# Fitting an antibody to a mixed polar and hydrophobic helical surface

The chemical problem at this site was that charged and polar side chains sat among hydrophobic ones on a mostly helical surface. A binder had to cover the greasy parts without leaving the polar groups beside them stranded. The target was the 26S proteasome non-ATPase regulatory subunit 1-like protein of Diaphorina citri, possibly just one domain of it, and the binder was an antibody Fv.

Target sequence: MIELKEFSLKKLNDIVDDFWPEVSEAIQKIEILHEDKGFPQYKLAALVASKVYFHLGSFSDSLQYALGAGDLFDVRNDTVYVKTIICKYSNIQIFRYSNVQIFRYSNSTKNFLS

Starting Fv: VH: EVQLVESGGGLIQPGGSLRLSCVVSGFTISLSELSWIRQAPGKGLEWVSVIKFSGSTGYADSVKGRFTISRDSSQNTLYLQMNSLRAEDTAVYYCAREQDEPSAWGQGTLVTVSS VL: DIQMTQSPSPLSASVGDRVTITCQASQDVIFRLNWYQQKPGKAPKLLIHDAVVLEAGVPSRFSGSGSGTDFTFTISSLQPEDIATYYCQQDRKTPYTFGGGTKVEIK

Modelled complex:
């Protein structure tokens, strides 16, 4: 059973960028797998969910699940998905600190999750 | 331009049923998360229900089992079927697209539940 | 369900005053906190999403802060057109509950 769920998540992650409407039909089940911290691939479930929400344009949900994916969210990947999440995160941090300083993001892609 | 227009409100007796409609334009209804929110006269906002892009639904405990949210993508319309109505369901009902920019709310439709 | 507790309510202040409204969630909502403004007879208007991010066209005198369970909404210099009721709402987890509201009045 666990092996079937892990295989399915790995497959979904492989195809989500091309088939996100179909993957989105399972979003509730994917979110439940993420909430089960005893499931070995619960972080992969978050990554898949984050990508589905990214394609929907729901960037607050996408960021929330990217944080839940931990180190599986690789800030070094030069994809539109990763750039969008980093941009969303940076925008929140700019407002939180309320500073006029030019945003210092020189190492942000390496330090997002580290 | 994003617009949401509610209709179907009115006066109904306790125990009755009513269906609210919300006609949307300017976005694809099946790719959006849409909610019903209500406000009793002189009171605060109360979230009622949501339908997510996936078709999954959520309800406030106060309406669960009595209200059903649904949508019809071919008519760009969101619905709220309200059954077993009670006096405490009296409110202005808003439909809203909350998660996306720009967020958008309808002007509301009044439901009055009174003998 | 996540309970949202808002204070103060009501609030009276003078034009030019700094106004502060707090919102406390019964569970961690991370950054998923919205602030709405509602004027009499009108639908609510979203001012702030994700705790801190101003919506387009919202004056810079409005701000939000906080994360987790404790959030603050601030009007740095109250204007006459800011008379309204303000609501917080969490959207991390259904039901997406609102706070009880804070009516801001000019004294």

Every binding verdict here rested on predicted structures and was computed, not measured. Numbering runs sequentially along each chain and follows no antibody scheme.

At the start, heavy-chain CDR-H2 lay against the target's Tyr53 and Leu56. Light-chain CDR-L1 faced the helix carrying Ser60, Asp61 and Gln64, while CDR-L2 met the stretch from Lys88 to Arg96. A script chose the substitutions, each made on the current lead.

## The CDR3 loops and the CDR-L2 edge

In simulations of the complex, the heavy-chain p.Gln99Leu variant of round 1 was predicted to bind about as favorably as the starting design. This CDR-H3 glutamine had only grazed the target's Asp61, and leucine found no lasting partner. With so little contact either way, trading an amide for a hydrocarbon apparently mattered little, and the lead was unchanged.

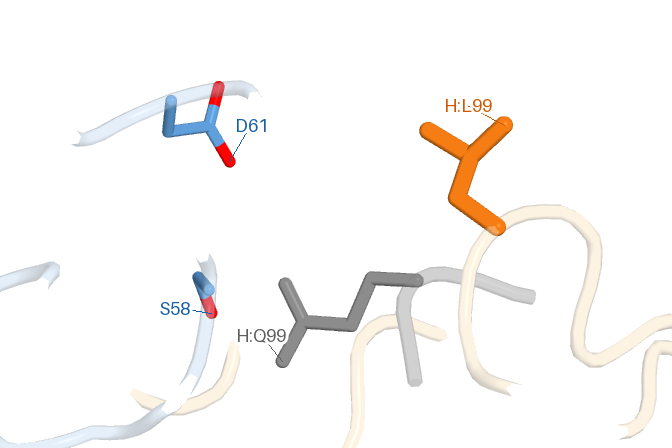
Heavy-chain p.Gln99Leu with target Ser58 and Asp61, showing the old side chain in gray, the new one in orange and target residues in blue. Here and below, any dashes link polar atoms that lie close in one sampled model; the discussion ignores those that don't recur across predictions.

With light-chain p.Arg92Tyr in round 2, the binder was predicted to hold the target more firmly. The CDR-L3 arginine had scarcely reached the target's Gln64, whereas tyrosine packed against it and added a backbone hydrogen bond. A flat ring can lie against a glutamine side chain, and it may have steadied the loop better than a flexible arginine. This variant became the current lead.

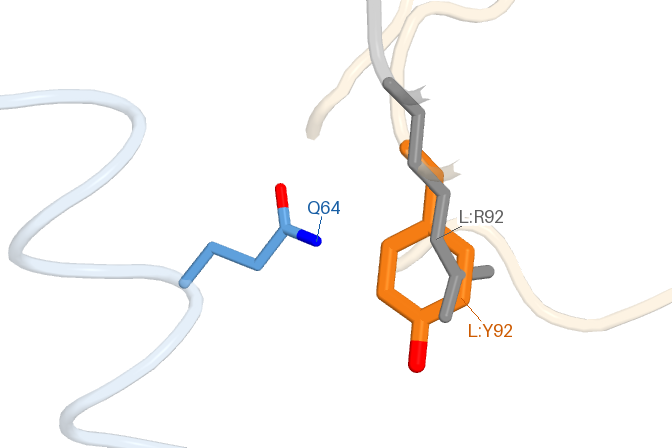
Light-chain p.Arg92Tyr with target Gln64.

For light-chain p.Val53Phe in round 3, the computed verdict was neutral. Valine in CDR-L2 had rested on the target's Phe95, but the larger ring lay against Lys88, Asn91 and Ile92 in a shifted pose. Light-chain Ser67 gained contact with target Arg96, while light-chain Tyr92 lost its hydrogen bond and heavy-chain Lys52 lost its salt bridge to target Glu31. Gains and losses seemed to cancel, and valine stayed.

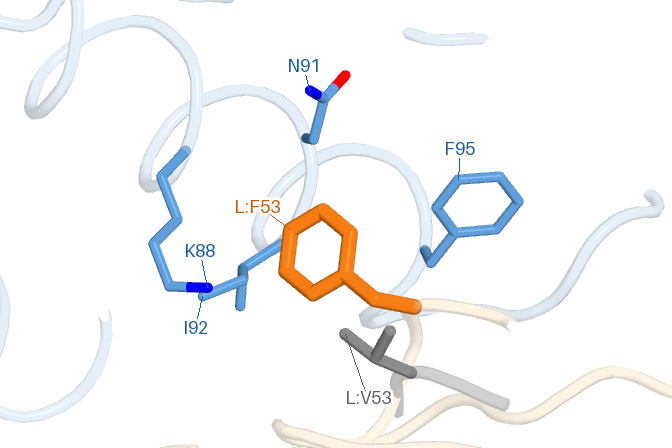
Light-chain p.Val53Phe with target Lys88, Asn91, Ile92 and Phe95.

## CDR-H2 and the surface around target Gln28

Round 4's binder, bearing heavy-chain p.Lys52Tyr, was expected to stick far worse than the current lead. Lysine had paired with the target's Glu31, while tyrosine merely brushed Gln28. The pose moved, and the light-chain Tyr92 hydrogen bond disappeared. Round 3 had lost both bonds without penalty, so those losses alone were a weak explanation. Removing the positive charge or accommodating a rigid ring may have been the real cost, and lysine was kept.

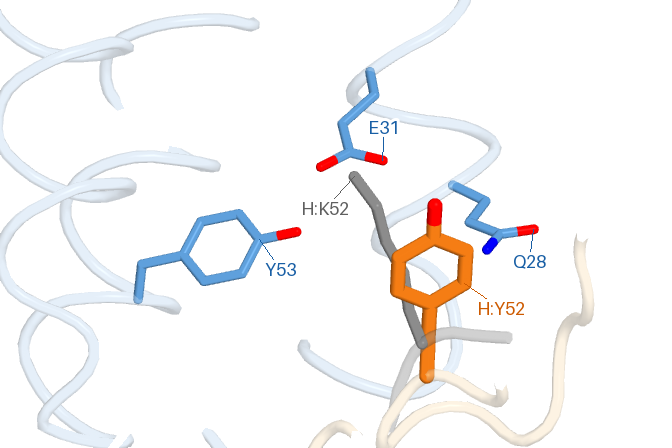
Heavy-chain p.Lys52Tyr with target Gln28, Glu31 and Tyr53.

Modelled with the target in round 5, heavy-chain p.Ser56Thr bound about as favorably as the current lead and was not adopted. Both small hydroxyl side chains packed on the target's Gln28, so the extra methyl seemed to offer nothing. Heavy-chain Lys52 again lost its bridge to target Glu31, further suggesting that this particular pairing was dispensable.

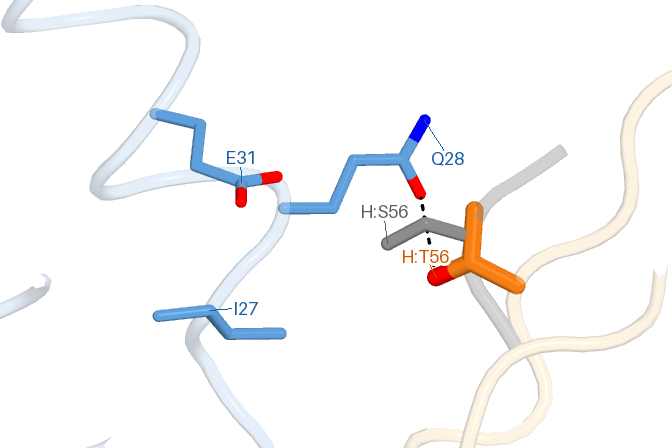
Heavy-chain p.Ser56Thr with target Ile27, Gln28 and Glu31.

With heavy-chain p.Phe53Tyr in round 6, the modelled binder held on about as firmly as before. Phenylalanine had contacted the target's Tyr53 and Leu56. The new ring kept Leu56 but exchanged target Tyr53 for packing and a hydrogen bond at Ser58, a loop residue. Such a bond must repay the cost of displacing water, and this looked like an even trade. The lead stood.

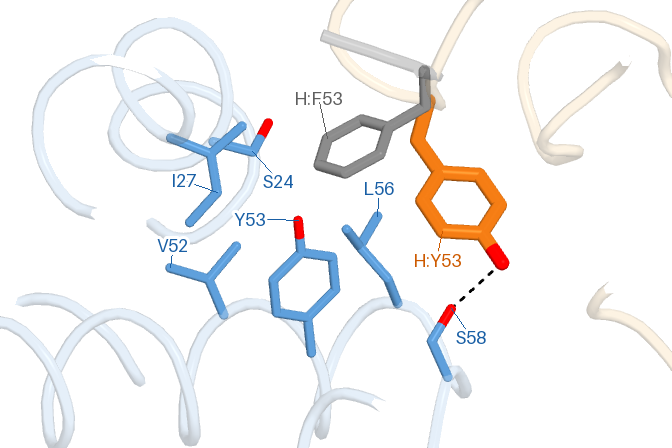
Heavy-chain p.Phe53Tyr with target Tyr53, Leu56, Ser58 and their neighbors.

## The central helix and its flanks

The predicted verdict on light-chain p.Phe31Asn in round 7 was strongly unfavorable. This CDR-L1 phenylalanine had lain across the target's Ser60, Leu63, Gln64, Leu67 and Ile92, spanning two helical segments. With asparagine, no reliable binding pose emerged. A short polar amide presumably could not cover that largely hydrophobic patch, and the ring was retained.

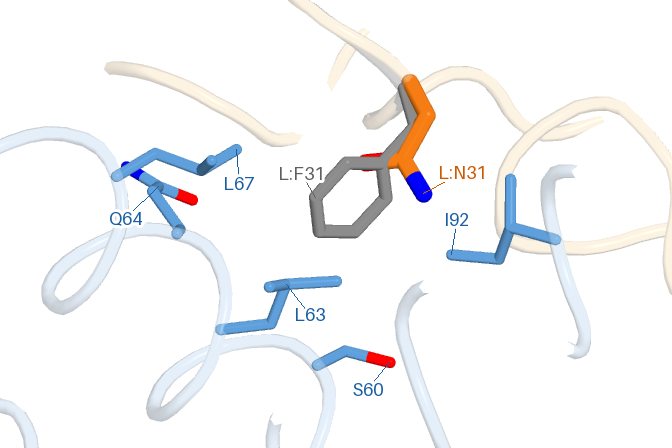
Light-chain p.Phe31Asn, laid onto the earlier design's pose, with target Ser60, Leu63, Gln64, Leu67 and Ile92.

In round 8, the binder bearing heavy-chain p.Gln99Asn was predicted to stick about as well as the current lead, which stayed in place. Neither amide kept up contact with the target. Together with the leucine result, this suggested that the CDR-H3 position lay outside the working interface.

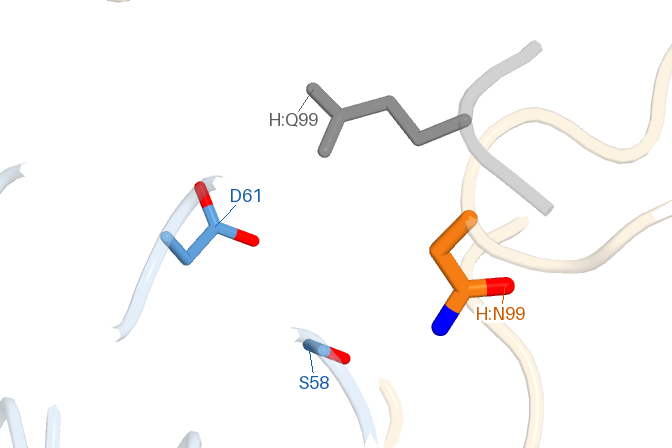
Heavy-chain p.Gln99Asn with target Ser58 and Asp61.

In round 9's simulations, light-chain p.Val52Leu was computed to bind less favorably than the current lead. The CDR-L2 valine had packed on the target's Phe95, whereas leucine contacted Ile92 instead, and the heavy-chain Lys52 bridge to target Glu31 was lost. Both side chains are hydrophobic, so shape was the likelier issue: compact, beta-branched valine may have fitted this helix face better. Valine stayed.

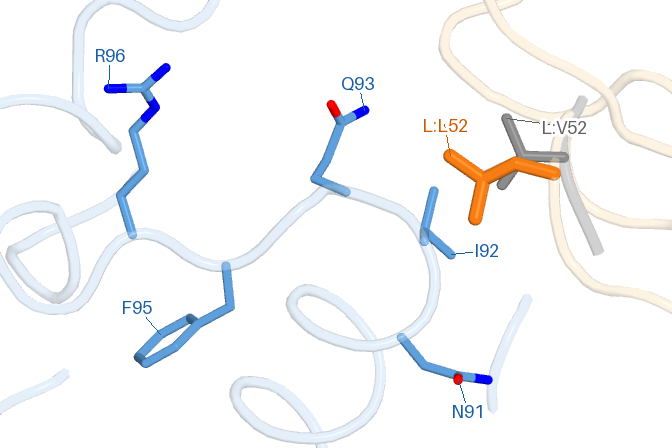
Light-chain p.Val52Leu with target Ile92, Phe95, Arg96 and nearby residues.

With light-chain p.Phe31Ile in round 10, the computed hold on the target was far weaker. As with asparagine, the model could not settle on a convincing complex to replace the one built around the phenylalanine. Hydrophobicity alone was therefore not enough. The patch around target Leu63, Leu67 and Ile92 probably needed the ring's breadth and reach, so phenylalanine remained.

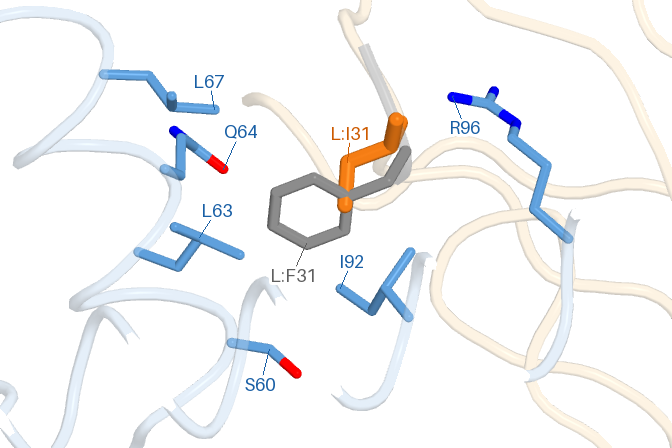
Light-chain p.Phe31Ile with target Leu63, Leu67, Ile92 and surrounding residues.

For light-chain p.Arg32Tyr in round 11, the modelled verdict was again strongly unfavorable. The CDR-L1 arginine had packed on the target's Ser60, formed a salt bridge with Asp61 and hydrogen-bonded to Gln64. The tyrosine variant could not be placed with confidence. One neutral hydroxyl was probably a poor stand-in for a charged guanidinium serving several partners, and arginine was kept.

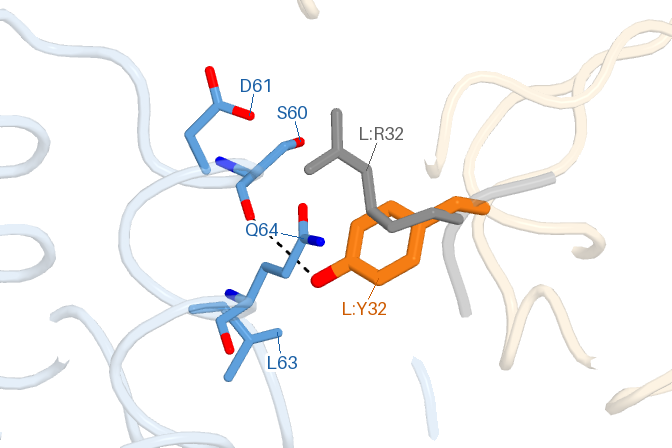
Light-chain p.Arg32Tyr with target Ser60, Asp61, Leu63 and Gln64.

The round 12 binder, bearing light-chain p.Asp50Glu, was predicted to stick far worse than the current lead. Yet glutamate kept the CDR-L2 aspartate's contacts: a hydrogen bond to target Ser60, a salt bridge with Lys88 and packing on Ile92. The losses lay elsewhere, as light-chain Phe31 came off target Ser60 and Gln64 and heavy-chain Lys52 let go of Glu31. The extra methylene may have preserved the local bonds only by displacing the neighboring ring. Aspartate stayed.

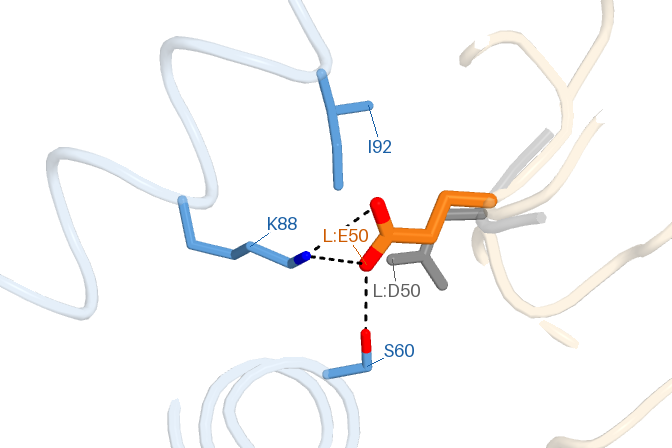
Light-chain p.Asp50Glu with target Ser60, Lys88 and Ile92.

## CDR-H2 and CDR-L1 around target Asp61

In round 13, the heavy-chain p.Phe53Val variant was predicted to bind more favorably than the current lead. Valine kept the contact with target Leu56 but gave up the one with target Tyr53. Heavy-chain Lys52 now packed on that tyrosine and switched its salt bridge from Glu31 to Asp61. Removing the ring plausibly made room for the lysine, which the similarly bulky tyrosine of round 6 would not have done. The new pairing may also have eased repulsion between heavy-chain Glu33 and target Asp61. This variant became the current lead.

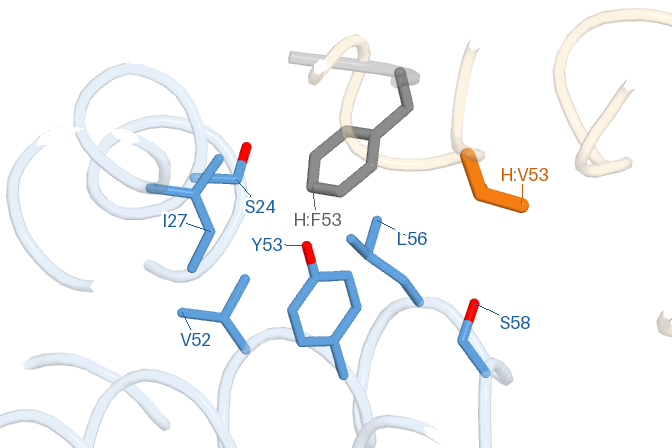
Heavy-chain p.Phe53Val with target Tyr53, Leu56, Ser58 and their neighbors.

With light-chain p.Arg32Asn in round 14, the binder was expected to hold the target far less firmly. Arginine had engaged target Ser60, including its backbone, as well as Asp61 and Gln64, while asparagine only just reached Gln64. Light-chain Ile30 and Phe31 also lost packing on that helix. New contacts from heavy-chain Ser54 to target Ile27, heavy-chain Ser56 to Glu31 and light-chain Phe31 to Tyr89 did not compensate. Both replacements thus pointed to a need for arginine's charge and reach, and it stayed.

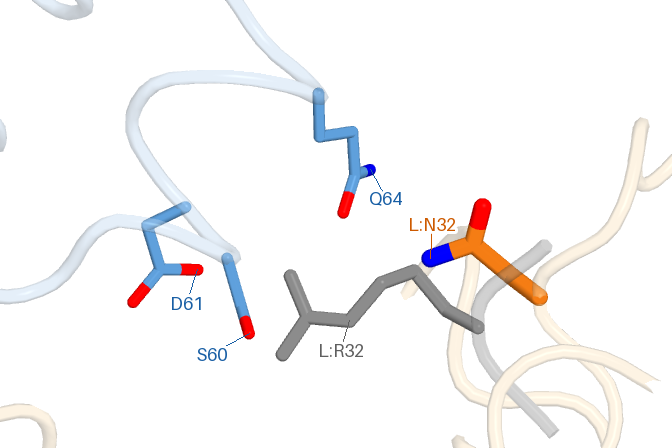
Light-chain p.Arg32Asn with target Ser60, Asp61 and Gln64.

For heavy-chain p.Ser56Asn in round 15, the computed verdict was neutral. In the current lead, serine both packed on and hydrogen-bonded to the target's Gln28, and asparagine kept only the packing. Like threonine, it seemed tolerated without adding anything, so serine remained.

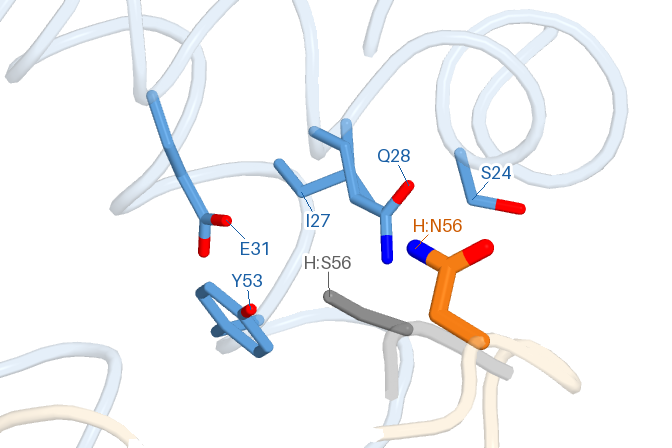
Heavy-chain p.Ser56Asn with target Ile27, Gln28, Glu31 and nearby residues.

## The resulting interface

The best design was the round 13 variant, carrying light-chain p.Arg92Tyr + heavy-chain p.Phe53Val. It was predicted to bind far better than the starting Fv, with a confidently modelled interface.

Final Fv: VH: EVQLVESGGGLIQPGGSLRLSCVVSGFTISLSELSWIRQAPGKGLEWVSVIKVSGSTGYADSVKGRFTISRDSSQNTLYLQMNSLRAEDTAVYYCAREQDEPSAWGQGTLVTVSS VL: DIQMTQSPSPLSASVGDRVTITCQASQDVIFRLNWYQQKPGKAPKLLIHDAVVLEAGVPSRFSGSGSGTDFTFTISSLQPEDIATYYCQQDYKTPYTFGGGTKVEIK

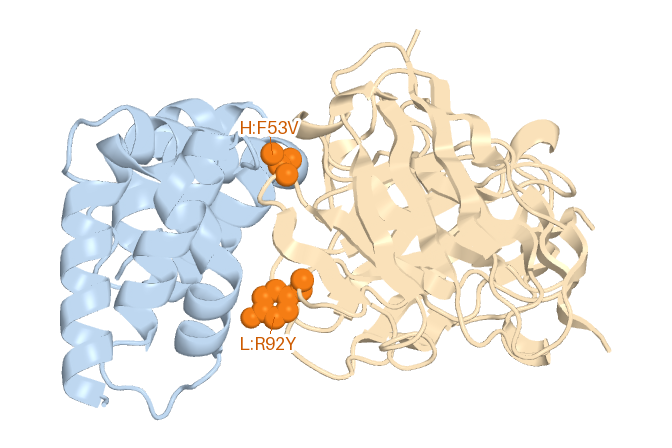
The whole final complex, with the target in pale blue, the binder in pale orange and side chains differing from the start as orange spheres.

The predictions favored an interface built on three light-chain residues: a broad aromatic at 31 over target Leu63, Leu67 and Ile92, arginine at 32 for Ser60, Asp61 and Gln64, and short aspartate at 50 for Ser60 and Lys88. Around them, they favored light-chain Tyr92 against target Gln64 and light-chain Val52 against Phe95. On the heavy chain, they preferred lysine at 52 beside a small hydrophobe at 53, letting the lysine reach target Asp61. Heavy-chain 56 and 99 and light-chain 53 tolerated the changes tried without gain.

The models argued against replacing the light-chain Phe31 ring with a smaller side chain, neutralizing light-chain Arg32 or heavy-chain Lys52, and lengthening light-chain Asp50 or Val52, even with the same chemistry.